Shaping a nanobody against an HPt domain

A methionine lay near the end of one helix of the target, its flexible, nonpolar side chain within reach of a binder. The target was an HPt domain-containing protein from Glaciimonas sp. PCH181, and the binder was a nanobody. All structures and binding outcomes described here were predicted by computer, and none came from an assay.

Target sequence: MGAKTMMENAEENTGPDAELALLIQALGRDYADKLPAKFAQMFAALQNVRDNLDNALKRKEAVSELFHLLHSLSGSAGSFGFNTLGAQARQLEHKMTATMAADVWSESALTELRVGLSELEAHLPVMTIANPQQQDA

Starting nanobody: QVQLVQSGGGLVQAGGSLRLSCAASVRISSLYRIGWYRQAPGKQRELVADISGDGDIYYADSGKGRFTISRDNAKNTVYLQMNRLKPEDTAVYYCHALLPSTGFSTAWGQGTQVTVSS

Predicted complex (target, then binder):
């Protein structure tokens, strides 16, 4: 190990940069702790879209709830250190926005959204406990 | 009641360029997304490109590398620069915005014809 590596570790632990890093980790942990509830809300909203295909008002309400939750996720995750989650959520948001513009809620569109949500949720343990700032591609 | 007023479009030879404009009656930053769809004869309307209120840009594969979306927040206007146009780009181009309301709402521009001759 070079002396630079040891000095870098010491400097990180003693200044404003170390204090900022600890704050970012705490904010990321708090954000991550809330993600399971957000996903539960998104899955429930998607089910409500499916359950209300023949009721335009209730369908629009469910679509709005799902969109706002997904939009919030795609816009906020990077700020809390979850860049991969945010980028993946943004891709799913684009698919949802296209479905909203077409207003065609076919079985295949609903399935694509559900699979997308499941894939986002399945990757949460990789990103949350050890390092919320895990390197993206 | 967001209004979207389009300008630009027309007839151009293959390889040429066109710039489409879409002026919104509200600030672009207040929108979830704004951009363009297009519809060729006999085909379904398809997304071309859009930009979010916070500046996130998306390009569909059909125009990627040839089309550029940009915005002028002071003029509440978004632009689609289309370069190296091909006959298959011939379509009616529609500005579309997704905006907050009770739930959400959408707005469409009037449409503009783009015709690319071979």
């Amino acid at each position: 190990m070079g002396a630079k590596t040891m000095m870098e570790n010491a400097e990180e632990n003693t200044g404003p940069d170390a204090e900022l890093a600890l704050l970012i980790q705490a904010l990321g942990r708090d954000y991550a702790d809330k993600l399971p509830a957000k996903f539960a809300q998104m899955f429930a909203a998607l089910q409500n879209v499916r359950d209300n295909l023949d009721n335009a008002l209730k369908r629009k309400e469910a679509v709005s709830e799902l969109f706002h939750l997904l939009h919030s996720l795609s816009g906020s995750a990077g700020s809390f250190g979850f860049n991969t989650l945010g980028a993946q959520a943004r891709q799913l948001e684009h698919k949802m926005t296209a479905t909203m513009a077409a207003d065609v809620w076919s079985e295949s569109a609903l399935t694509e959204l559900r699979v997308g949500l499941s894939e986002l949720e399945a990757h949460l343990p990789v990103m949350t406990i050890a390092n919320p700032q895990q390197q993206d591609a | 009641q967001v209004q979207l007023v389009q300008s630009g479009g027309g007839l151009v030879q293959a390889g040429g360029s066109l710039r489409l404009s879409c002026a919104a009656s509200v600030r672009i930053s207040s929108l979830y997304r704004i951009g363009w769809y297009r519809q060729a004869p006999g085909k379904q309307r398809e997304l071309v490109a859009d930009i979010s209120g916070d500046g996130d840009i998306y390009y569909a594969d059909s125009g990627k590398g040839r089309f550029t979306i940009s915005r002028d927040n002071a003029k509440n206007t978004v632009y689609l620069q289309m370069n190296r146009l091909k006959p298959e780009d011939t379509a009616v181009y529609y500005c579309h915005a997704l905006l907050p309301s009770t739930g959400f709402s959408t707005a469409w521009g009037q449409g503009t014809q783009v015709t690319v001759s071979s």

Residues were numbered sequentially along each chain, without an antibody numbering scheme. The methionine, M100, was met by L98 and F104 of the binder's CDR3 loop. In CDR1, Y32 lay against target F67, H68 and H71, and R33 reached H94 and T97. In CDR2, D56 and Y58 touched target R90 and H94, while binder Y37 and H96 rested on target A101. Each step altered the best design so far, and only improvements were carried forward.

The first step changed F to W at position 104, which was predicted to be strongly deleterious. Phenylalanine had fitted against target K60, V63, S64 and M100, but with tryptophan the nanobody could not be placed reliably. The larger ring may not have suited the binder as it then stood, and F104 stayed.

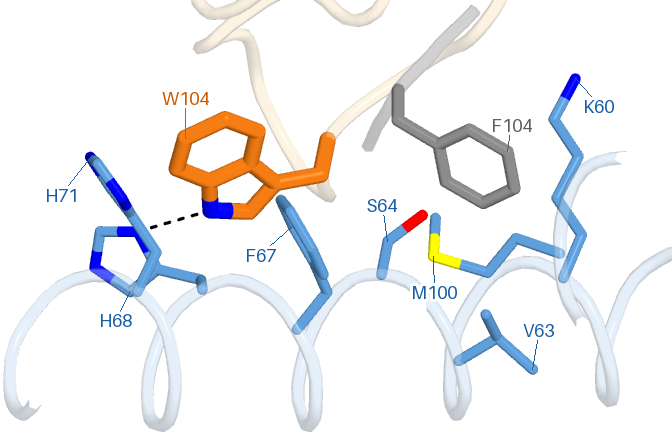
F to W at position 104 near target K60, V63, S64 and M100, with the old side chain gray, the new one orange and target residues blue. Throughout, dashed lines are the polar contacts of just the one model drawn; the description keeps to bonds found in a majority of the models.

The next step combined G to P at position 103 with T to N at position 106, and the modelled interface improved greatly. The glycine backbone had hydrogen-bonded to target S64 and H68, whereas proline lay against L57, K60 and E61. Threonine had lacked a steady partner, but asparagine bonded to the backbone of target M100. Binder F104 also gained a backbone bond to S64. Proline may have stiffened the loop while asparagine fastened it, although this step could not separate their effects. Both changes were kept.

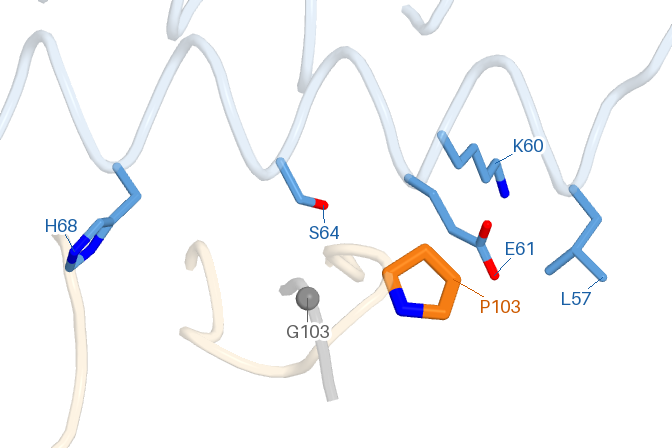
G to P at position 103, with target L57, K60, E61, S64 and H68.

Changing N to M at position 106 was predicted to weaken binding. Methionine touched target M100 and A101, but its side chain could not donate asparagine's hydrogen bond. Nonpolar contact was apparently an inadequate substitute.

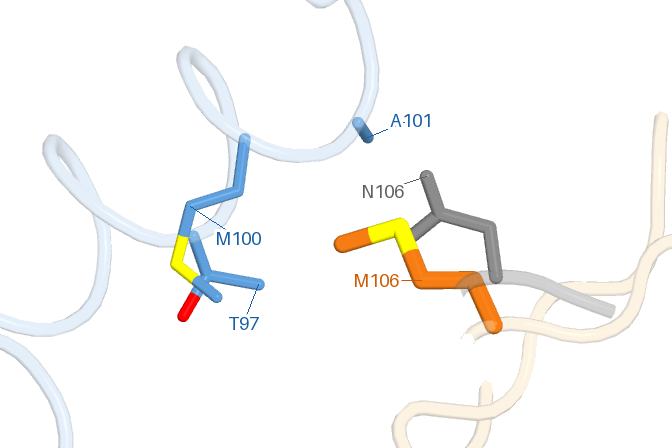
N to M at position 106, beside target T97, M100 and A101.

With F to R at position 104, the design underperformed severely in silico. The ring had rested on target K60, V63 and M100, and no dependable complex emerged with arginine. A positive charge was probably unwelcome beside a lysine and two nonpolar residues.

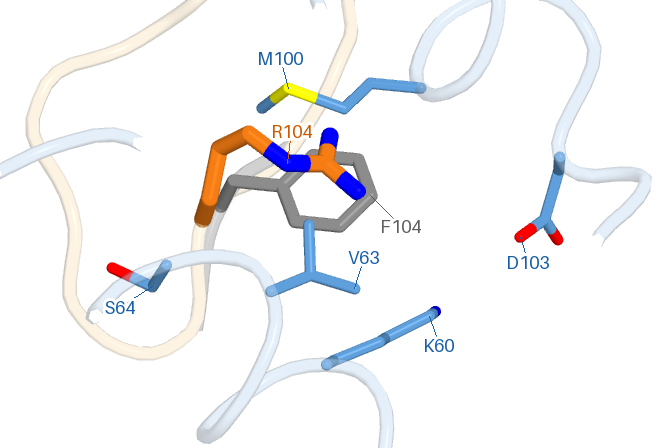
F to R at position 104, among target K60, V63, S64 and M100.

The change of N to R at position 106 was predicted to be highly deleterious. Where asparagine had bonded to the backbone of target M100, arginine left the whole binding arrangement uncertain. Arginine can donate hydrogen bonds too, so its length or charge was the likelier obstacle.

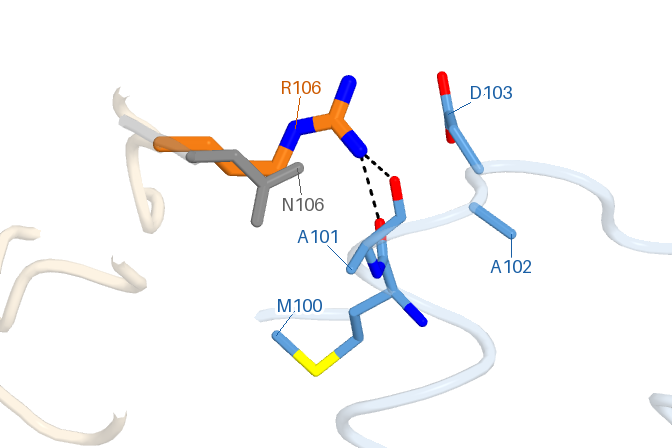
N to R at position 106, near target M100, A101, A102 and D103.

After P to E at position 103, the nanobody was predicted to bind far more weakly. Proline had lain against target L57, K60 and E61, while the variant found no convincing placement. Glutamate may have loosened the loop and brought a negative charge too near E61.

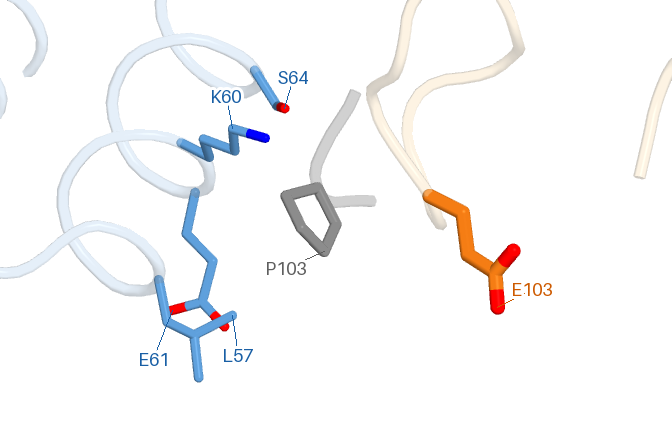
P to E at position 103, overlaid on the earlier design's pose, with target L57, K60, E61 and S64.

Pairing Y to M at position 58 with F to L at position 104 was predicted to be neutral. Methionine preserved the contact with target H94. Leucine kept M100 but shifted from K60 and V63 toward S64, F67 and H68, suggesting that a nonaromatic side chain could find an alternative seat. Neither change was adopted.

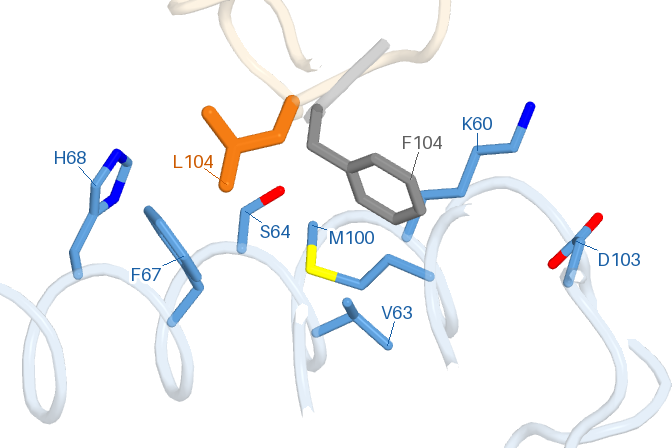
F to L at position 104, with target K60, V63, F67, H68 and M100.

The change of D to A at position 56 left predicted binding about the same. Aspartate had formed a salt bridge with target R90, which alanine only grazed, and binder R33 lost its hydrogen bond to H94. Neither interaction seemed essential, perhaps because water competes well for such polar groups. D56 remained.

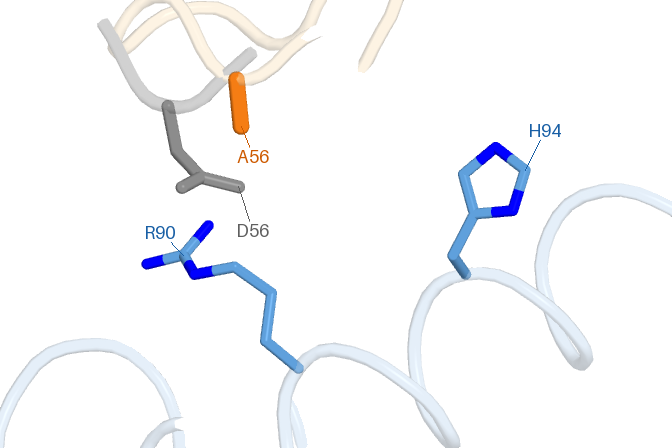
D to A at position 56, beside target R90 and H94.

Changing L to Q at position 98 was predicted to weaken binding sharply. Leucine had spanned target F67 and M100, but glutamine yielded no trustworthy complex. The two side chains are similar in size, so the likely cost was placing a polar amide against a nonpolar surface.

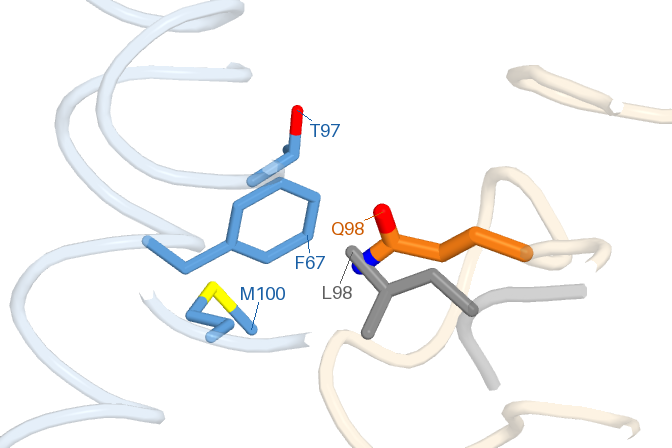
L to Q at position 98, facing target F67, T97 and M100.

A step joining S to F at position 101 with F to Y at position 104 performed in silico much like the best design so far. Either residue at 101 merely brushed target S64. Tyrosine retained the contacts with K60, V63 and M100 and added a hydrogen bond to target D103, while contacts with H94 and R90 were lost elsewhere. Gains and losses may have cancelled, and the pair was set aside.

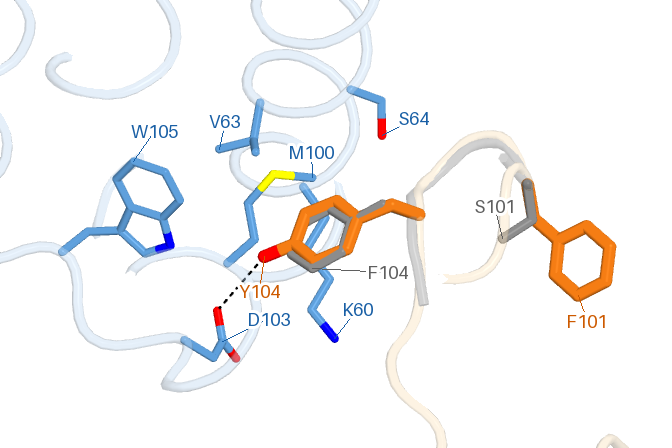
F to Y at position 104 and S to F at position 101, with target K60, V63, S64, M100 and D103.

With L to F at position 98, the modelled interface deteriorated. Phenylalanine kept target M100 but lost F67, and the hydrogen bonds from binder N106 to M100 and from R33 to H94 disappeared. Being nonpolar was apparently not enough here, and the bulkier ring may have displaced its neighbours.

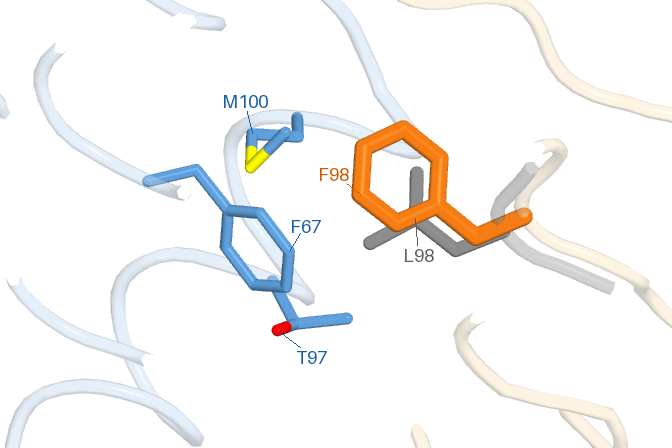
L to F at position 98, against target F67, T97 and M100.

Together, Y to F at position 32 and F to A at position 104 were predicted to be strongly deleterious. The ring at 32 still lay on target F67 and H71 and also touched H68. Alanine kept the backbone bond to S64 but no longer reached K60, V63 or M100. That vacated surface was the more plausible cause, although neither change was tested alone.

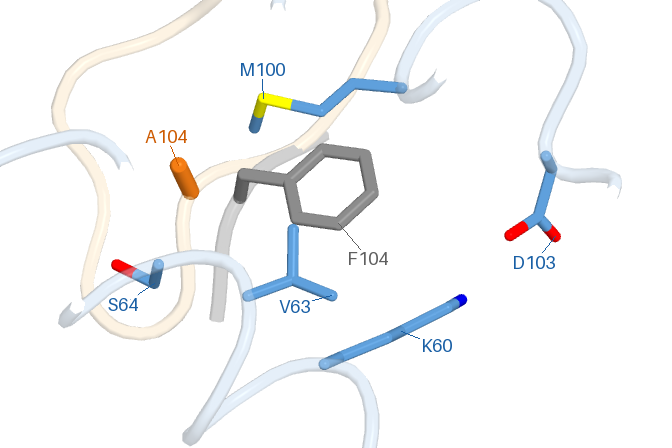
F to A at position 104, with target K60, V63, S64 and M100.

The variant carrying N to D at position 106 underperformed by a wide margin in silico. The bond to the backbone of target M100 vanished, and aspartate found no lasting contact. It has nearly the shape of asparagine but lacks the amide hydrogens, which suggested that this position needed a donor for a backbone carbonyl.

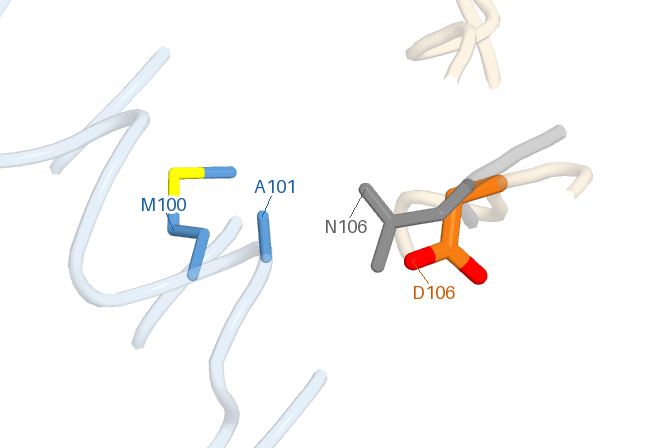
N to D at position 106, beside target M100 and A101.

When P to I at position 103 accompanied F to M at position 104, the modelled interface deteriorated greatly. Isoleucine held target K60 and E61 but lost L57. Methionine kept M100 and moved from K60 and V63 to S64, F67 and H68. Leucine had made the same shift in a neutral step, so the loss of proline's rigidity was a reasonable suspect, though methionine's flexibility could also have contributed.

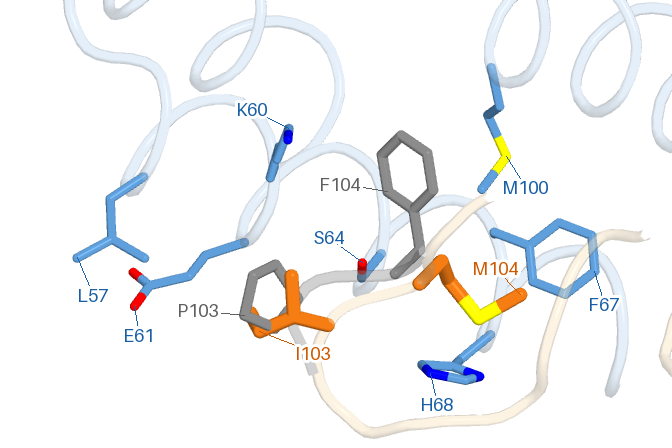
F to M at position 104 and P to I at position 103, with target L57, K60, E61, F67, H68 and M100.

The change of Y to N at position 58 was predicted to strengthen binding. Asparagine touched target H94 as tyrosine had, but the histidine exchanged its hydrogen bond with binder R33 for one with binder D56. The smaller side chain may have allowed a better polar arrangement around H94. N58 joined P103 and N106 in the best design so far.

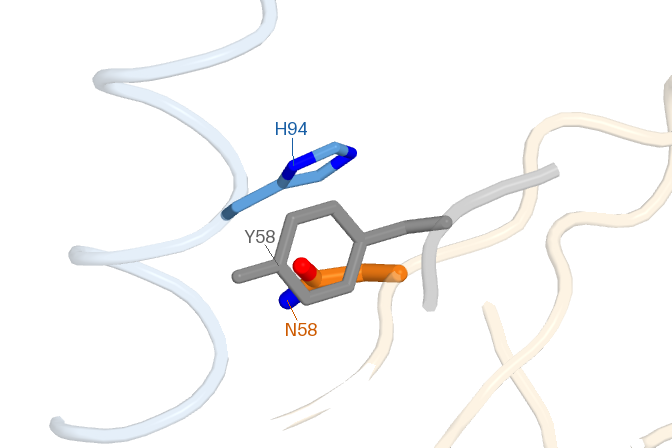
Y to N at position 58, next to target H94.

Changing D to N at position 54 was predicted to be neutral. A salt bridge to target R90 was lost, leaving asparagine without a consistent partner, while binder R33 gained a salt bridge to target E93. One charge pair may have offset the other, and D54 was retained.

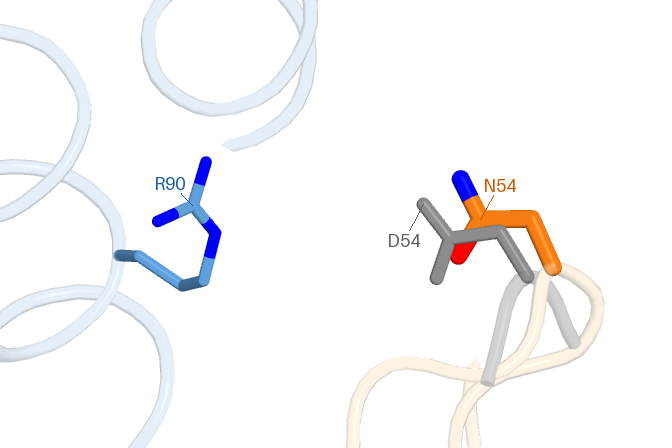
D to N at position 54, near target R90.

The change of F to W at position 104 was then made on the best design so far, which it outperformed in silico. Tryptophan kept target K60, V63 and M100, extended its packing to target S64, D103 and W105, and hydrogen-bonded to the K60 backbone. Binder N58 gained a bond to H94 and N106 one to the A101 backbone, although some contacts with H71, F67 and E61 were lost. W104 was kept. The same change had been strongly deleterious in the first step, so its value depended on one or more of P103, N106 and N58. A reshaped CDR3 loop was a plausible explanation.

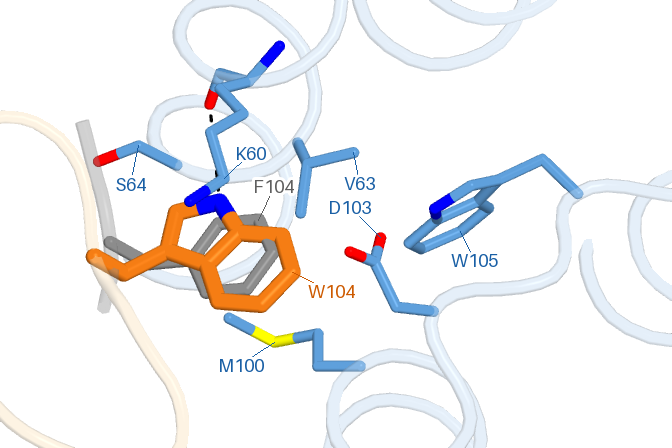
F to W at position 104, among target K60, V63, S64, M100, D103 and W105.

With H to I at position 96, the nanobody was predicted to bind much more weakly. Both side chains touched target A101, so the local contact did not explain the result. Framework residues Y37 and Q44 gained contacts, while binder Y32 and W104 lost hydrogen bonds to H68 and the K60 backbone. The branched side chain may have tilted the nanobody, and H96 stayed.

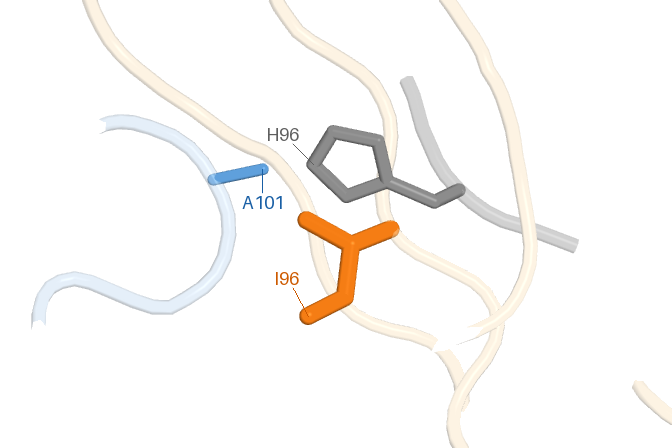
H to I at position 96, beside target A101.

The best design overall carried Y to N at position 58, G to P at position 103, F to W at position 104 and T to N at position 106. Its interface was modelled with confidence, and it was predicted to bind far more tightly than the starting nanobody.

Final nanobody: QVQLVQSGGGLVQAGGSLRLSCAASVRISSLYRIGWYRQAPGKQRELVADISGDGDINYADSGKGRFTISRDNAKNTVYLQMNRLKPEDTAVYYCHALLPSTPWSNAWGQGTQVTVSS

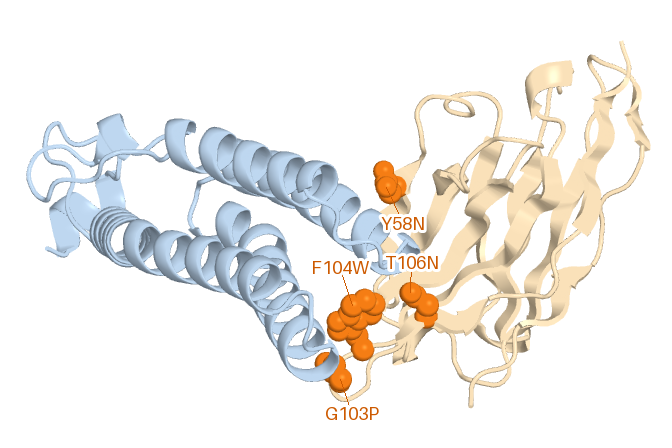
The final complex, with the target pale blue, the binder pale orange and the side chains that differ from the start as orange spheres.

The predictions favored a binder whose CDR3 closed around target M100. Position 104 did best with a large aromatic side chain against K60, V63 and M100, though tryptophan helped only after other positions had changed. Tyrosine and leucine were tolerated there in paired changes. Position 103 favored proline, position 98 a nonpolar residue of leucine's size, and position 106 a short, neutral hydrogen-bond donor facing the target backbone. Histidine was preferred to isoleucine at 96, and a small amide suited position 58 beside target H94, whereas either salt bridge to R90 could be given up individually.

The predictions disfavored the charged residues tried at 103, 104 and 106, a polar or bulkier residue at 98, and long side chains at 106. Alanine and methionine at 104 also fared poorly, although only in paired changes. They further suggested that a change rejected in one setting could deserve another test once its neighbours had been altered.